The target is the phosphotransferase system mannitol/fructose-specific IIA domain (Ntr-type).

Target sequence: MKLASLLTVEQVMLDMKSEEHWPAIVELVEHLDKEGLLAPENKEDVLAALQVREDQISTGIGSGVAIPHAFSDKLEHVVAMFGRSKDGIDFEALDNAPVNFVLLFVVPKKDYHMHLQTLAAIAKMFNNCEVRQQLAEAETRRDILEILGSRPSRIHSER

Starting binder sequence: WEEMSAEELLEAIREARENEESPDSIFDLALRFLVNLMRESDSGHGSEENEELLEEFEELISN

Here is the predicted structure of the unmutated complex.
């Protein structure tokens, strides 16, 4: 599954304001709610699941990336959100580095295999420093989606 | 966090999937693998080795 296929421009936040991991997760969920991308009856369950999960093990995976996530029995499809913070967020990552990119996912339990594939794609993409630089320099939400949907090391990245 | 190598984590993921462990358990192992891999990338060690490990992970979760 391609990461970009999970996102629309409404699911991209270029200028996250939070400085700590839980407020950052809340900021993204509130945005999804405001955009009508999260059923109101599921919002509290989603936040609770995300909190329980984040309290167990930090989802700051390194290189400025965090993947806060939870599984839910109430969702019929994956709900995703991308956020960028130029100032950095303290996700309590094991490398003690701030996080500049947050990819939030709430996944139906039946789809965990697809989400494992998504994790692999994220790691492969963000292990590429050129991709991280392009995302940091992107000016629009559409630019973010184009970067996430393009193949790294194609014509654009060679320059 | 136990200090498992990326290779040990991949084998643990393989065994967890074969034993049909919970999605939460398998996902935790996958996150530990990714943390290990990304930490090594930040230290400047060979990214080519990390790419090989990522490919093994991708094969593992595809089967």
């Amino acid at each position: 599954m391609k990461l970009a296929s999970l996102l629309t421009v409404e699911q991209v936040m270029l200028d996250m304001k939070s400085e700590e991991h839980w407020p950052a997760i809340v900021e993204l969920v509130e945005h999804l709610d405001k955009e009508g991308l999260l059923a109101p009856e599921n919002k509290e369950d989603v936040l609770a699941a995300l909190q329980v999960r984040e309290d167990q093990i930090s989802t700051g995976i390194g290189s400025g990336v965090a993947i806060p996530h939870a599984f839910s029995d109430k969702l019929e499809h994956v709900v995703a959100m991308f956020g960028r913070s130029k100032d950095g967020i303290d996700f309590e990552a094991l490398d003690n580095a701030p996080v500049n990119f947050v990819l939030l996912f709430v996944v139906p339990k039946k789809d965990y295999h697809m989400h494992l594939q998504t994790l692999a794609a994220i790691a492969k993409m963000f292990n590429n420093c050129e991709v991280r630089q392009q995302l940091a320099e992107a000016e629009t939400r559409r630019d973010i989606l184009e970067i996430l949907g393009s193949r790294p090391s194609r014509i654009h990245s060679e320059r | 966090w136990e200090e498992m190598s990326a290779e040990e984590l991949l084998e643990a993921i393989r065994e967890a999937r074969e034993n049909e462990e919970s999605p939460d358990s398998i996902f935790d192992l996958a996150l530990r693998f990714l943390v290990n891999l990304m930490r090594e990338s930040d230290s400047g060690h060979g990214s080519e080795e990390n790419e090989e490990l990522l490919e093994e992970f991708e094969e593992l979760i595809s089967n």

All structures and effects on binding are computed by a structure prediction model that scores the interface; none is measured.

The first candidate carries M38I/E58D, in binder helices 2 and 3. The starting design cannot be placed reliably on the target, so neither original residue has defined contacts. The score is about unchanged. Although Ile38 is modelled against target Ile61 and Asp58 forms a salt bridge with target Lys124, the starting design remains the incumbent.

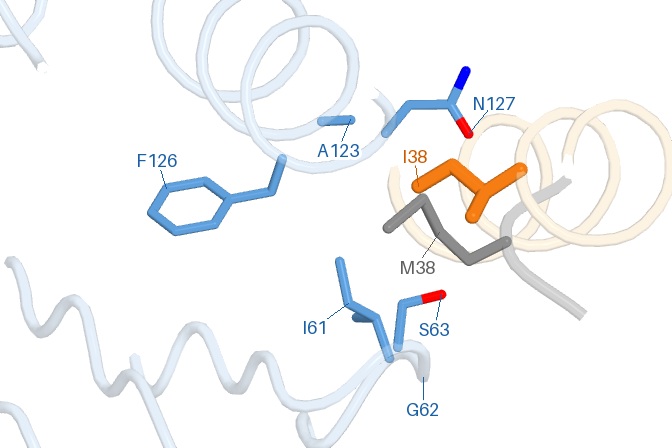
M38I near target Ile61, Ala123 and Phe126, with the old side chain gray, the new one orange and target residues blue. These views use one predicted model apiece and draw its polar contacts as dashes; a bond that most other predictions lack is treated as absent in the text.

L37Y alters helix 2, again at a residue without defined contacts. The substitution is predicted to stabilize the complex and is carried forward. Tyr37 lies against target Ala123 and Asn127 and hydrogen-bonds to the latter. A ring with a polar tip probably suits this partly polar patch and helps fix the binder's orientation.

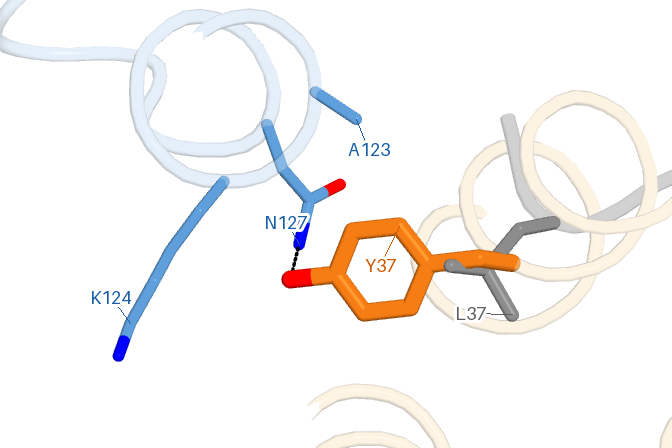
L37Y with target Ala123, Lys124 and Asn127.

I26W/S41T changes two helix 2 residues: Ile26 contacts target Tyr112 and Leu116, and Ser41 hydrogen-bonds to target Asn127. This candidate is less likely to bind, by the model, and is dropped. Its placement becomes uncertain. The bulky indole may crowd the interface, or threonine may disturb the hydrogen bond.

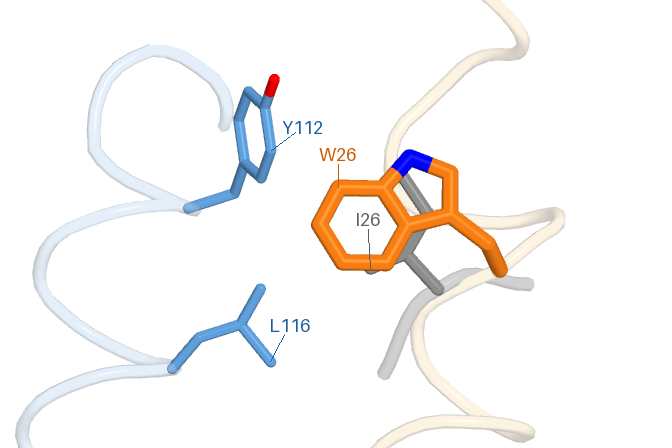
I26W with target Tyr112 and Leu116.

I61D puts a charge in binder helix 3, where the isoleucine rests on target Leu116 and Gln117. The substitution is predicted to be tolerated, without gain, and is not kept. Asp61 retains both neighbors, adds target His113 and hydrogen-bonds to the Gln117 backbone. Binder Phe57 reaches target Leu116, while binder Tyr37 loses its hydrogen bond, so gains and losses may cancel.

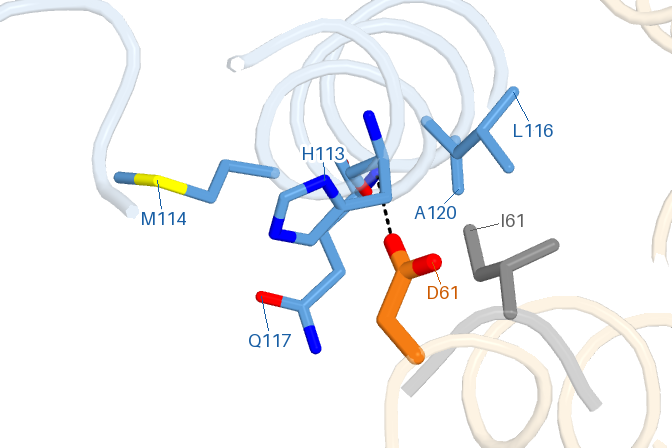
I61D with target His113, Leu116 and Gln117.

F27M replaces a helix 2 ring that sits among target His69, Phe71, His115 and Leu119. The candidate scores level with the incumbent, which stays. Met27 keeps all four partners and adds target Leu116, and binder Leu31 meets target His69. A flexible nonpolar chain can apparently stand in for the ring.

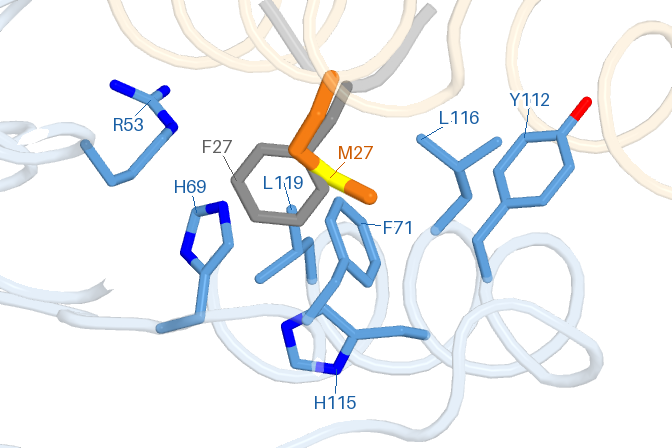
F27M with target His69, Phe71, His115, Leu116 and Leu119.

F57A truncates the helix 3 residue that covers target Ala120. The result is expected to be a much weaker binder and is discarded. The model no longer settles on a binding mode. Since alanine protrudes so little from the target, the binder probably has to supply the bulk here.

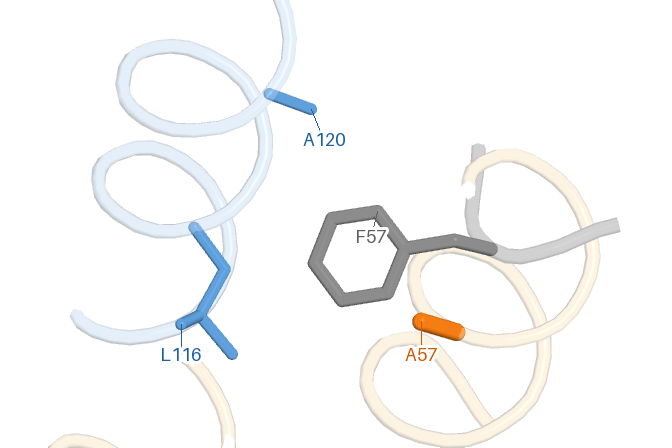
F57A with target Leu116 and Ala120.

In F27R/S41N, the binder gives up the ring facing target His69, Phe71, His115 and Leu119, along with the serine bonded to target Asn127. The pair is predicted to be severely damaging and is rejected. No dependable complex emerges. Burying a charge among rings and leucine is a plausible cause, although Asn41 may contribute.

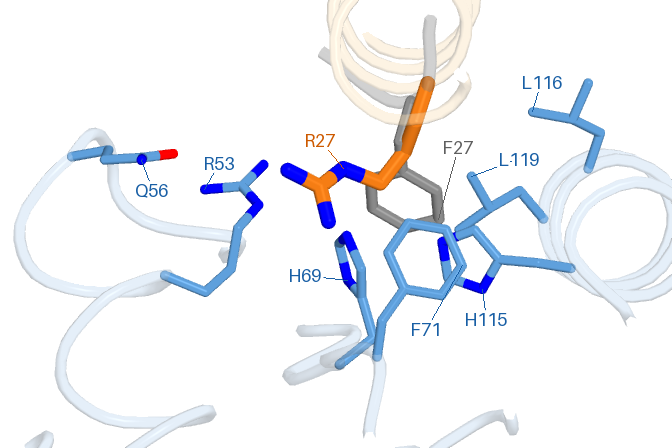
F27R with target His69, Phe71, His115 and Leu119.

F57V exchanges the ring over target Ala120 for a small branched side chain. By the score it is far inferior, and the incumbent stands. Docking is again uncertain, suggesting that nonpolar character is insufficient without the reach of phenylalanine.

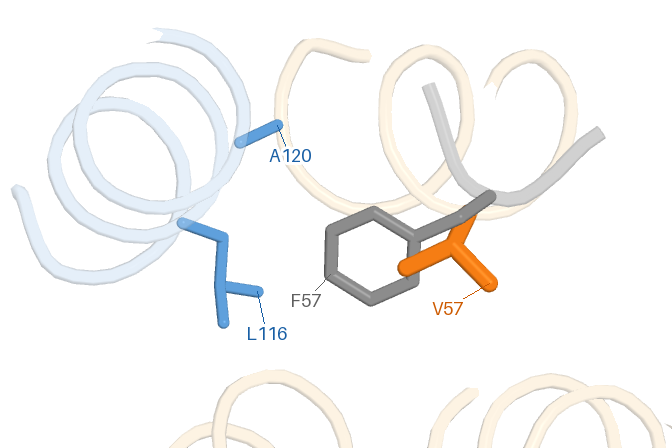
F57V superimposed on the incumbent's pose, with target Leu116 and Ala120.

I26F/F27Y enlarges adjacent binder residues, the first touching target Tyr112 and Leu116, the second target His69, Phe71, His115 and Leu119. The combination is predicted to destabilize the complex and is not adopted. Phe26 keeps its partners, and Tyr27 adds target Leu116 and a hydrogen bond to His115, but binder Asp24 loses target Phe71. These contacts do not clearly explain the decline.

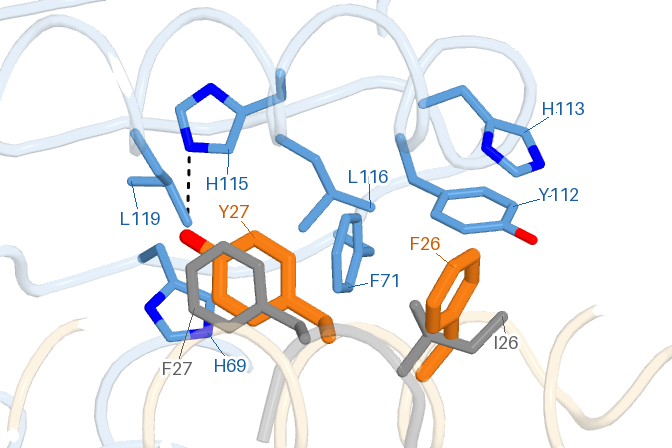
I26F/F27Y with target His69, Phe71, Tyr112, His115 and Leu116.

F27K/E58D alters the ring in the target's His69, Phe71, His115 and Leu119 pocket, together with a glutamate that grazes target Ala120 and Lys124. The model rates this candidate far less likely to bind, and it is set aside. It has no well-defined position on the target. Because E58D appeared earlier in a neutral pair, and Arg27 accompanied a similar decline, the positive charge at position 27 is the likelier cause.

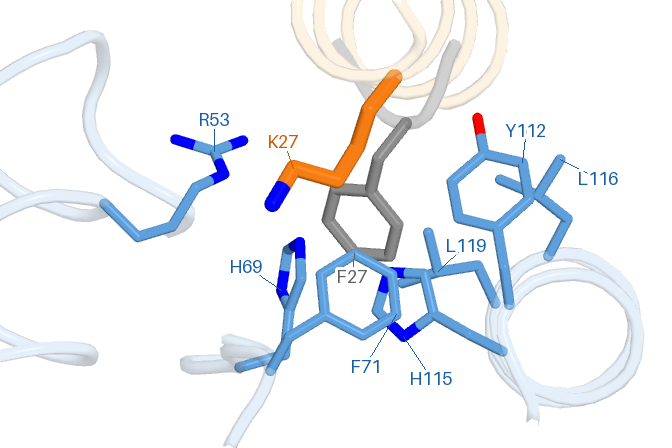
F27K with target His69, Phe71, His115 and Leu119.

I26L/L31R affects the helix 2 isoleucine on target Tyr112 and Leu116 and a leucine only loosely touching target Arg53, Ile61, His69 and Leu119. A weaker binder is expected, so the incumbent is retained. Leu26 loses Tyr112, while Arg31 contacts target Ile61 and hydrogen-bonds to the target's Ser58 backbone. Binder Asp28 gains target Ile57 but forfeits its salt bridge with target Arg53. Either loss could account for the result.

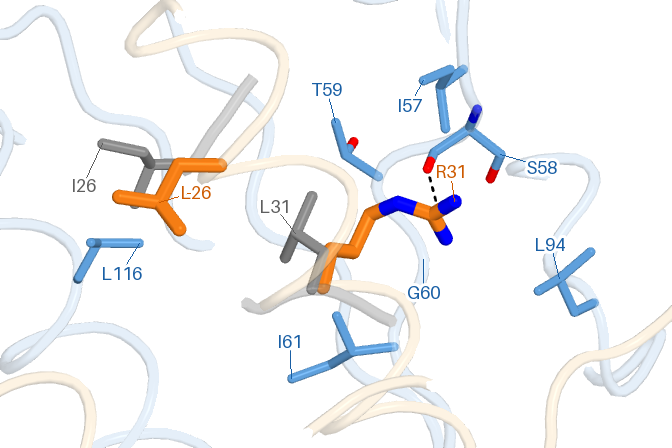
I26L/L31R with target Ile57, Ser58, Ile61 and Leu116.

P23V/F57S replaces the helix 2 proline lying against target Phe71 and Tyr112 and the ring over target Ala120. This candidate is greatly inferior by the score and is abandoned. Its binding mode is unresolved. Shrinking Phe57 was already very costly twice, so little can be inferred about Val23.

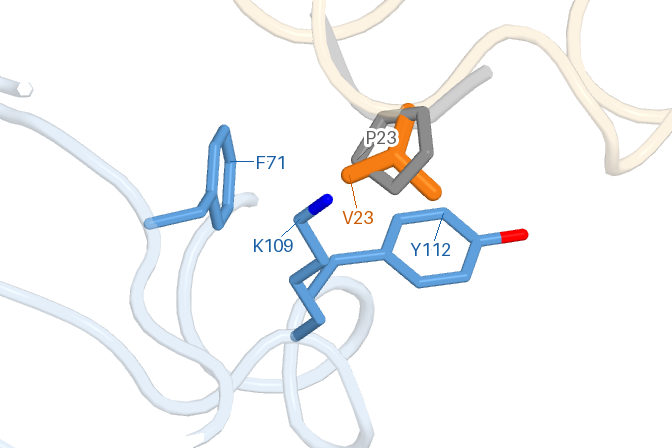
P23V with target Phe71, Lys109 and Tyr112.

R17M/V35A changes a helix 1 arginine that brushes target Tyr112 and a helix 2 valine touching target Ile61 and Leu94. Together the substitutions are predicted to be advantageous, and both join L37Y in the incumbent. Met17 lightly contacts target His113 and Leu116, Ala35 retains only Ile61, and binder Leu31 now settles on that same target residue. Removing a charge near Leu116 or letting helix 2 sit closer could each help, but neither substitution is tested alone.

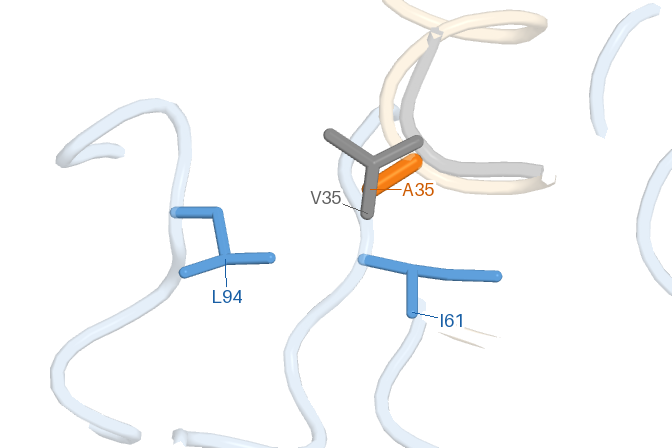
V35A with target Ile61 and Leu94.

M38L/L54F acts on the helix 2 methionine contacting target Ile61, Ala123 and Phe126 and the helix 3 leucine contacting target Lys124. The candidate is superior by the score and becomes the incumbent. Leu38 meets target Ile61, Gly62 and Asn127, and Phe54 spans target Ala120 and Lys124, although binder Glu58 loses its salt bridge to that lysine. Broader coverage of the target helix may outweigh the lost ion pair, though the credit cannot be divided.

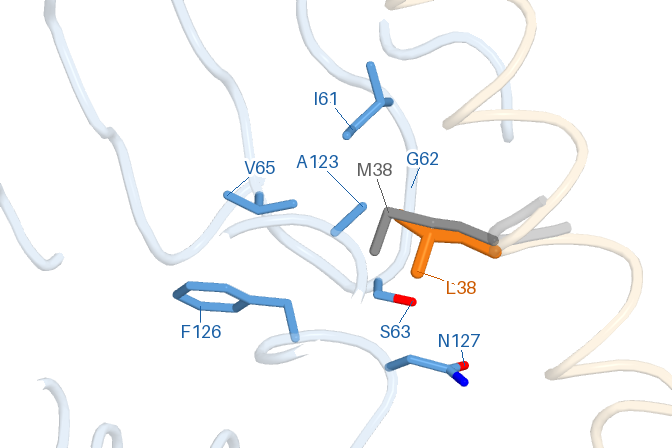
M38L with target Ile61, Gly62, Ala123, Phe126 and Asn127.

F27W enlarges the ring that now contacts target His69, Phe71, Tyr112, His115, Leu116 and Leu119. A stronger binder is expected, and the substitution is retained. Trp27 keeps all these partners, reaches target Val107 and hydrogen-bonds to the Tyr112 backbone. Elsewhere, binder Leu38 gains target Ala123 and binder Leu31 loses target Thr59. The indole probably fills the pocket more completely while supplying an uncharged hydrogen-bond donor.

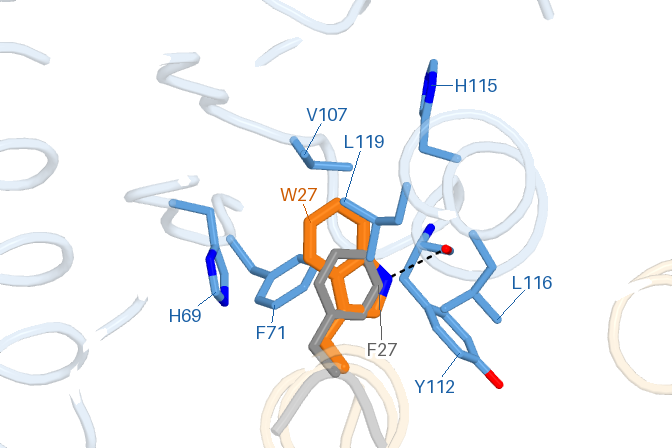
F27W with target His69, Phe71, Val107, Tyr112, His115, Leu116 and Leu119.

I61A shortens the binder residue that touches target Leu116 and Gln117 and bonds through its backbone to target His113. The predicted effect is neutral, and isoleucine stays. Ala61 retains the first two contacts and bonds through its backbone to Gln117, while binder Leu60 takes over the bond to His113. Binder Leu31 regains target Thr59, and binder Ile26 loses target Leu116. As with aspartate, side-chain identity seems to matter little here.

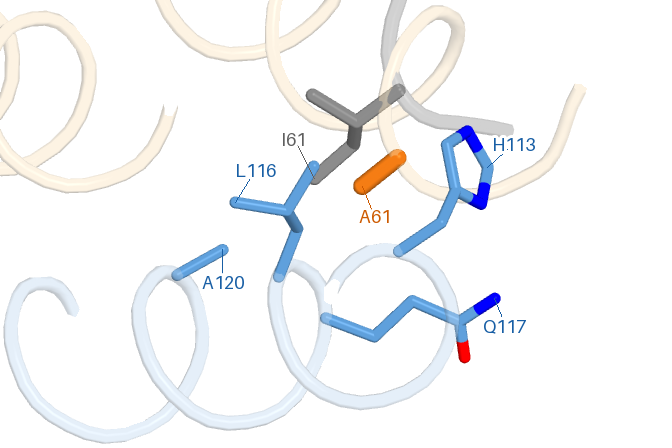
I61A with target His113, Leu116 and Gln117.

D24E/E40N modifies two helix 2 residues, an aspartate against target Phe71 and a glutamate with no persistent target contact. The model finds binding about equally likely, and neither is adopted. Glu24 still touches Phe71 and Asn40 finds no steady partner, consistent with an essentially unaltered interface.

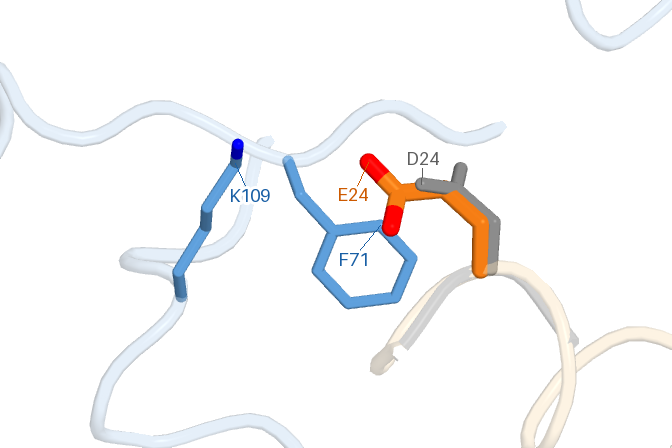
D24E with target Phe71 and Lys109.

I13F places a ring in helix 1, where the isoleucine makes no lasting contact with the target. The score hardly moves, leaving the incumbent in place. Phe13 skims target Leu116 and binder Met17 presses against it, but binder Ile61 loses its backbone bond to target His113. The ring may be too peripheral to add much.

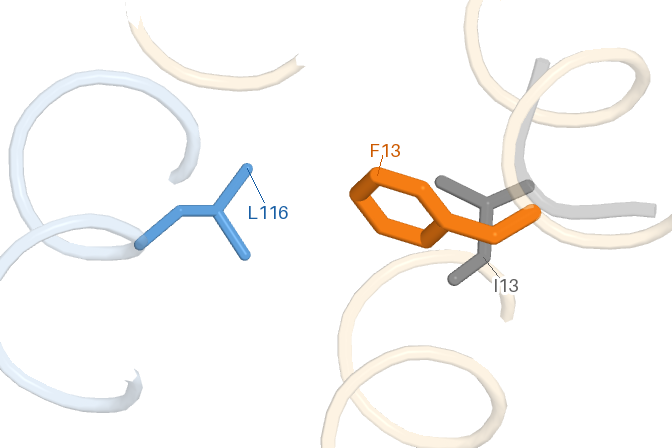
I13F with target Leu116.

D24E alone lengthens the acidic side chain beside target Phe71. It is predicted to be tolerated but brings no advantage, so aspartate remains. Glu24 makes the same contact, suggesting that either length fits.

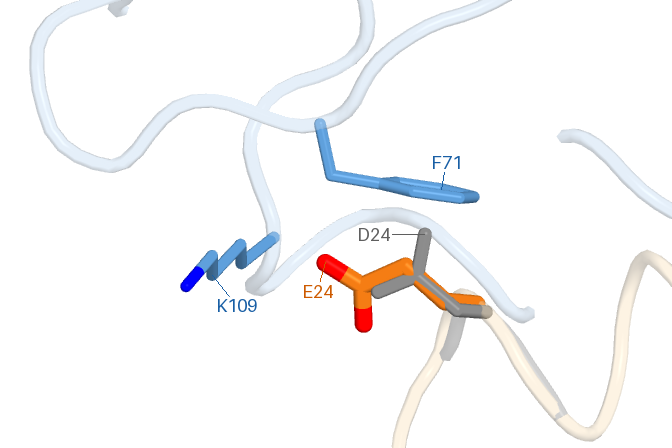
D24E on its own, with target Phe71 and Lys109.

The best design overall carries R17M/F27W/V35A/L37Y/M38L/L54F. It is far superior to the starting design by the score, and its interface is predicted with confidence.

Final binder sequence: WEEMSAEELLEAIREAMENEESPDSIWDLALRFLANYLRESDSGHGSEENEELFEEFEELISN

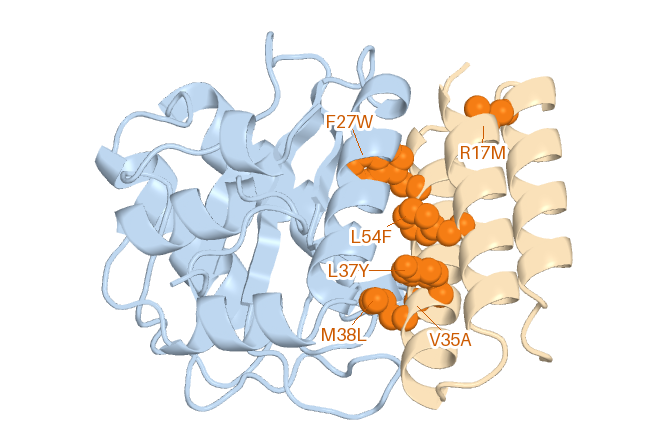
The final complex, with the target pale blue, the binder pale orange and side chains that differ from the start as orange spheres.

The predictions favor a largely nonpolar interface carried by binder helices 2 and 3. Position 27 prefers a large, uncharged side chain, with tryptophan the best tried, in the pocket formed by target His69, Phe71, Val107, Tyr112, His115, Leu116 and Leu119. Position 57 favors phenylalanine over target Ala120, and position 37 favors tyrosine, covering target Ala123 and bonding to Asn127. Binder Pro23 and Ile26 flank target Tyr112, while binder Leu31, Leu34, Ala35 and Leu38 cover the surface from target Ile61 to Leu119 and Ala123. Met17 with Ala35, and Leu38 with Phe54, are supported only as pairs. The modelled polar links also include binder Asp28 to target Arg53, binder Ser41 to target Asn127 and binder Glu51 to target Lys124.

The model argues most strongly against small residues at binder position 57 and positive charge at position 27. Replacing Ile26 or Ser41, or introducing Arg31, also accompanies weaker predicted binding, though always alongside a second substitution. Binder positions 13, 24, 40 and 61 accept the substitutions tried without predicted benefit.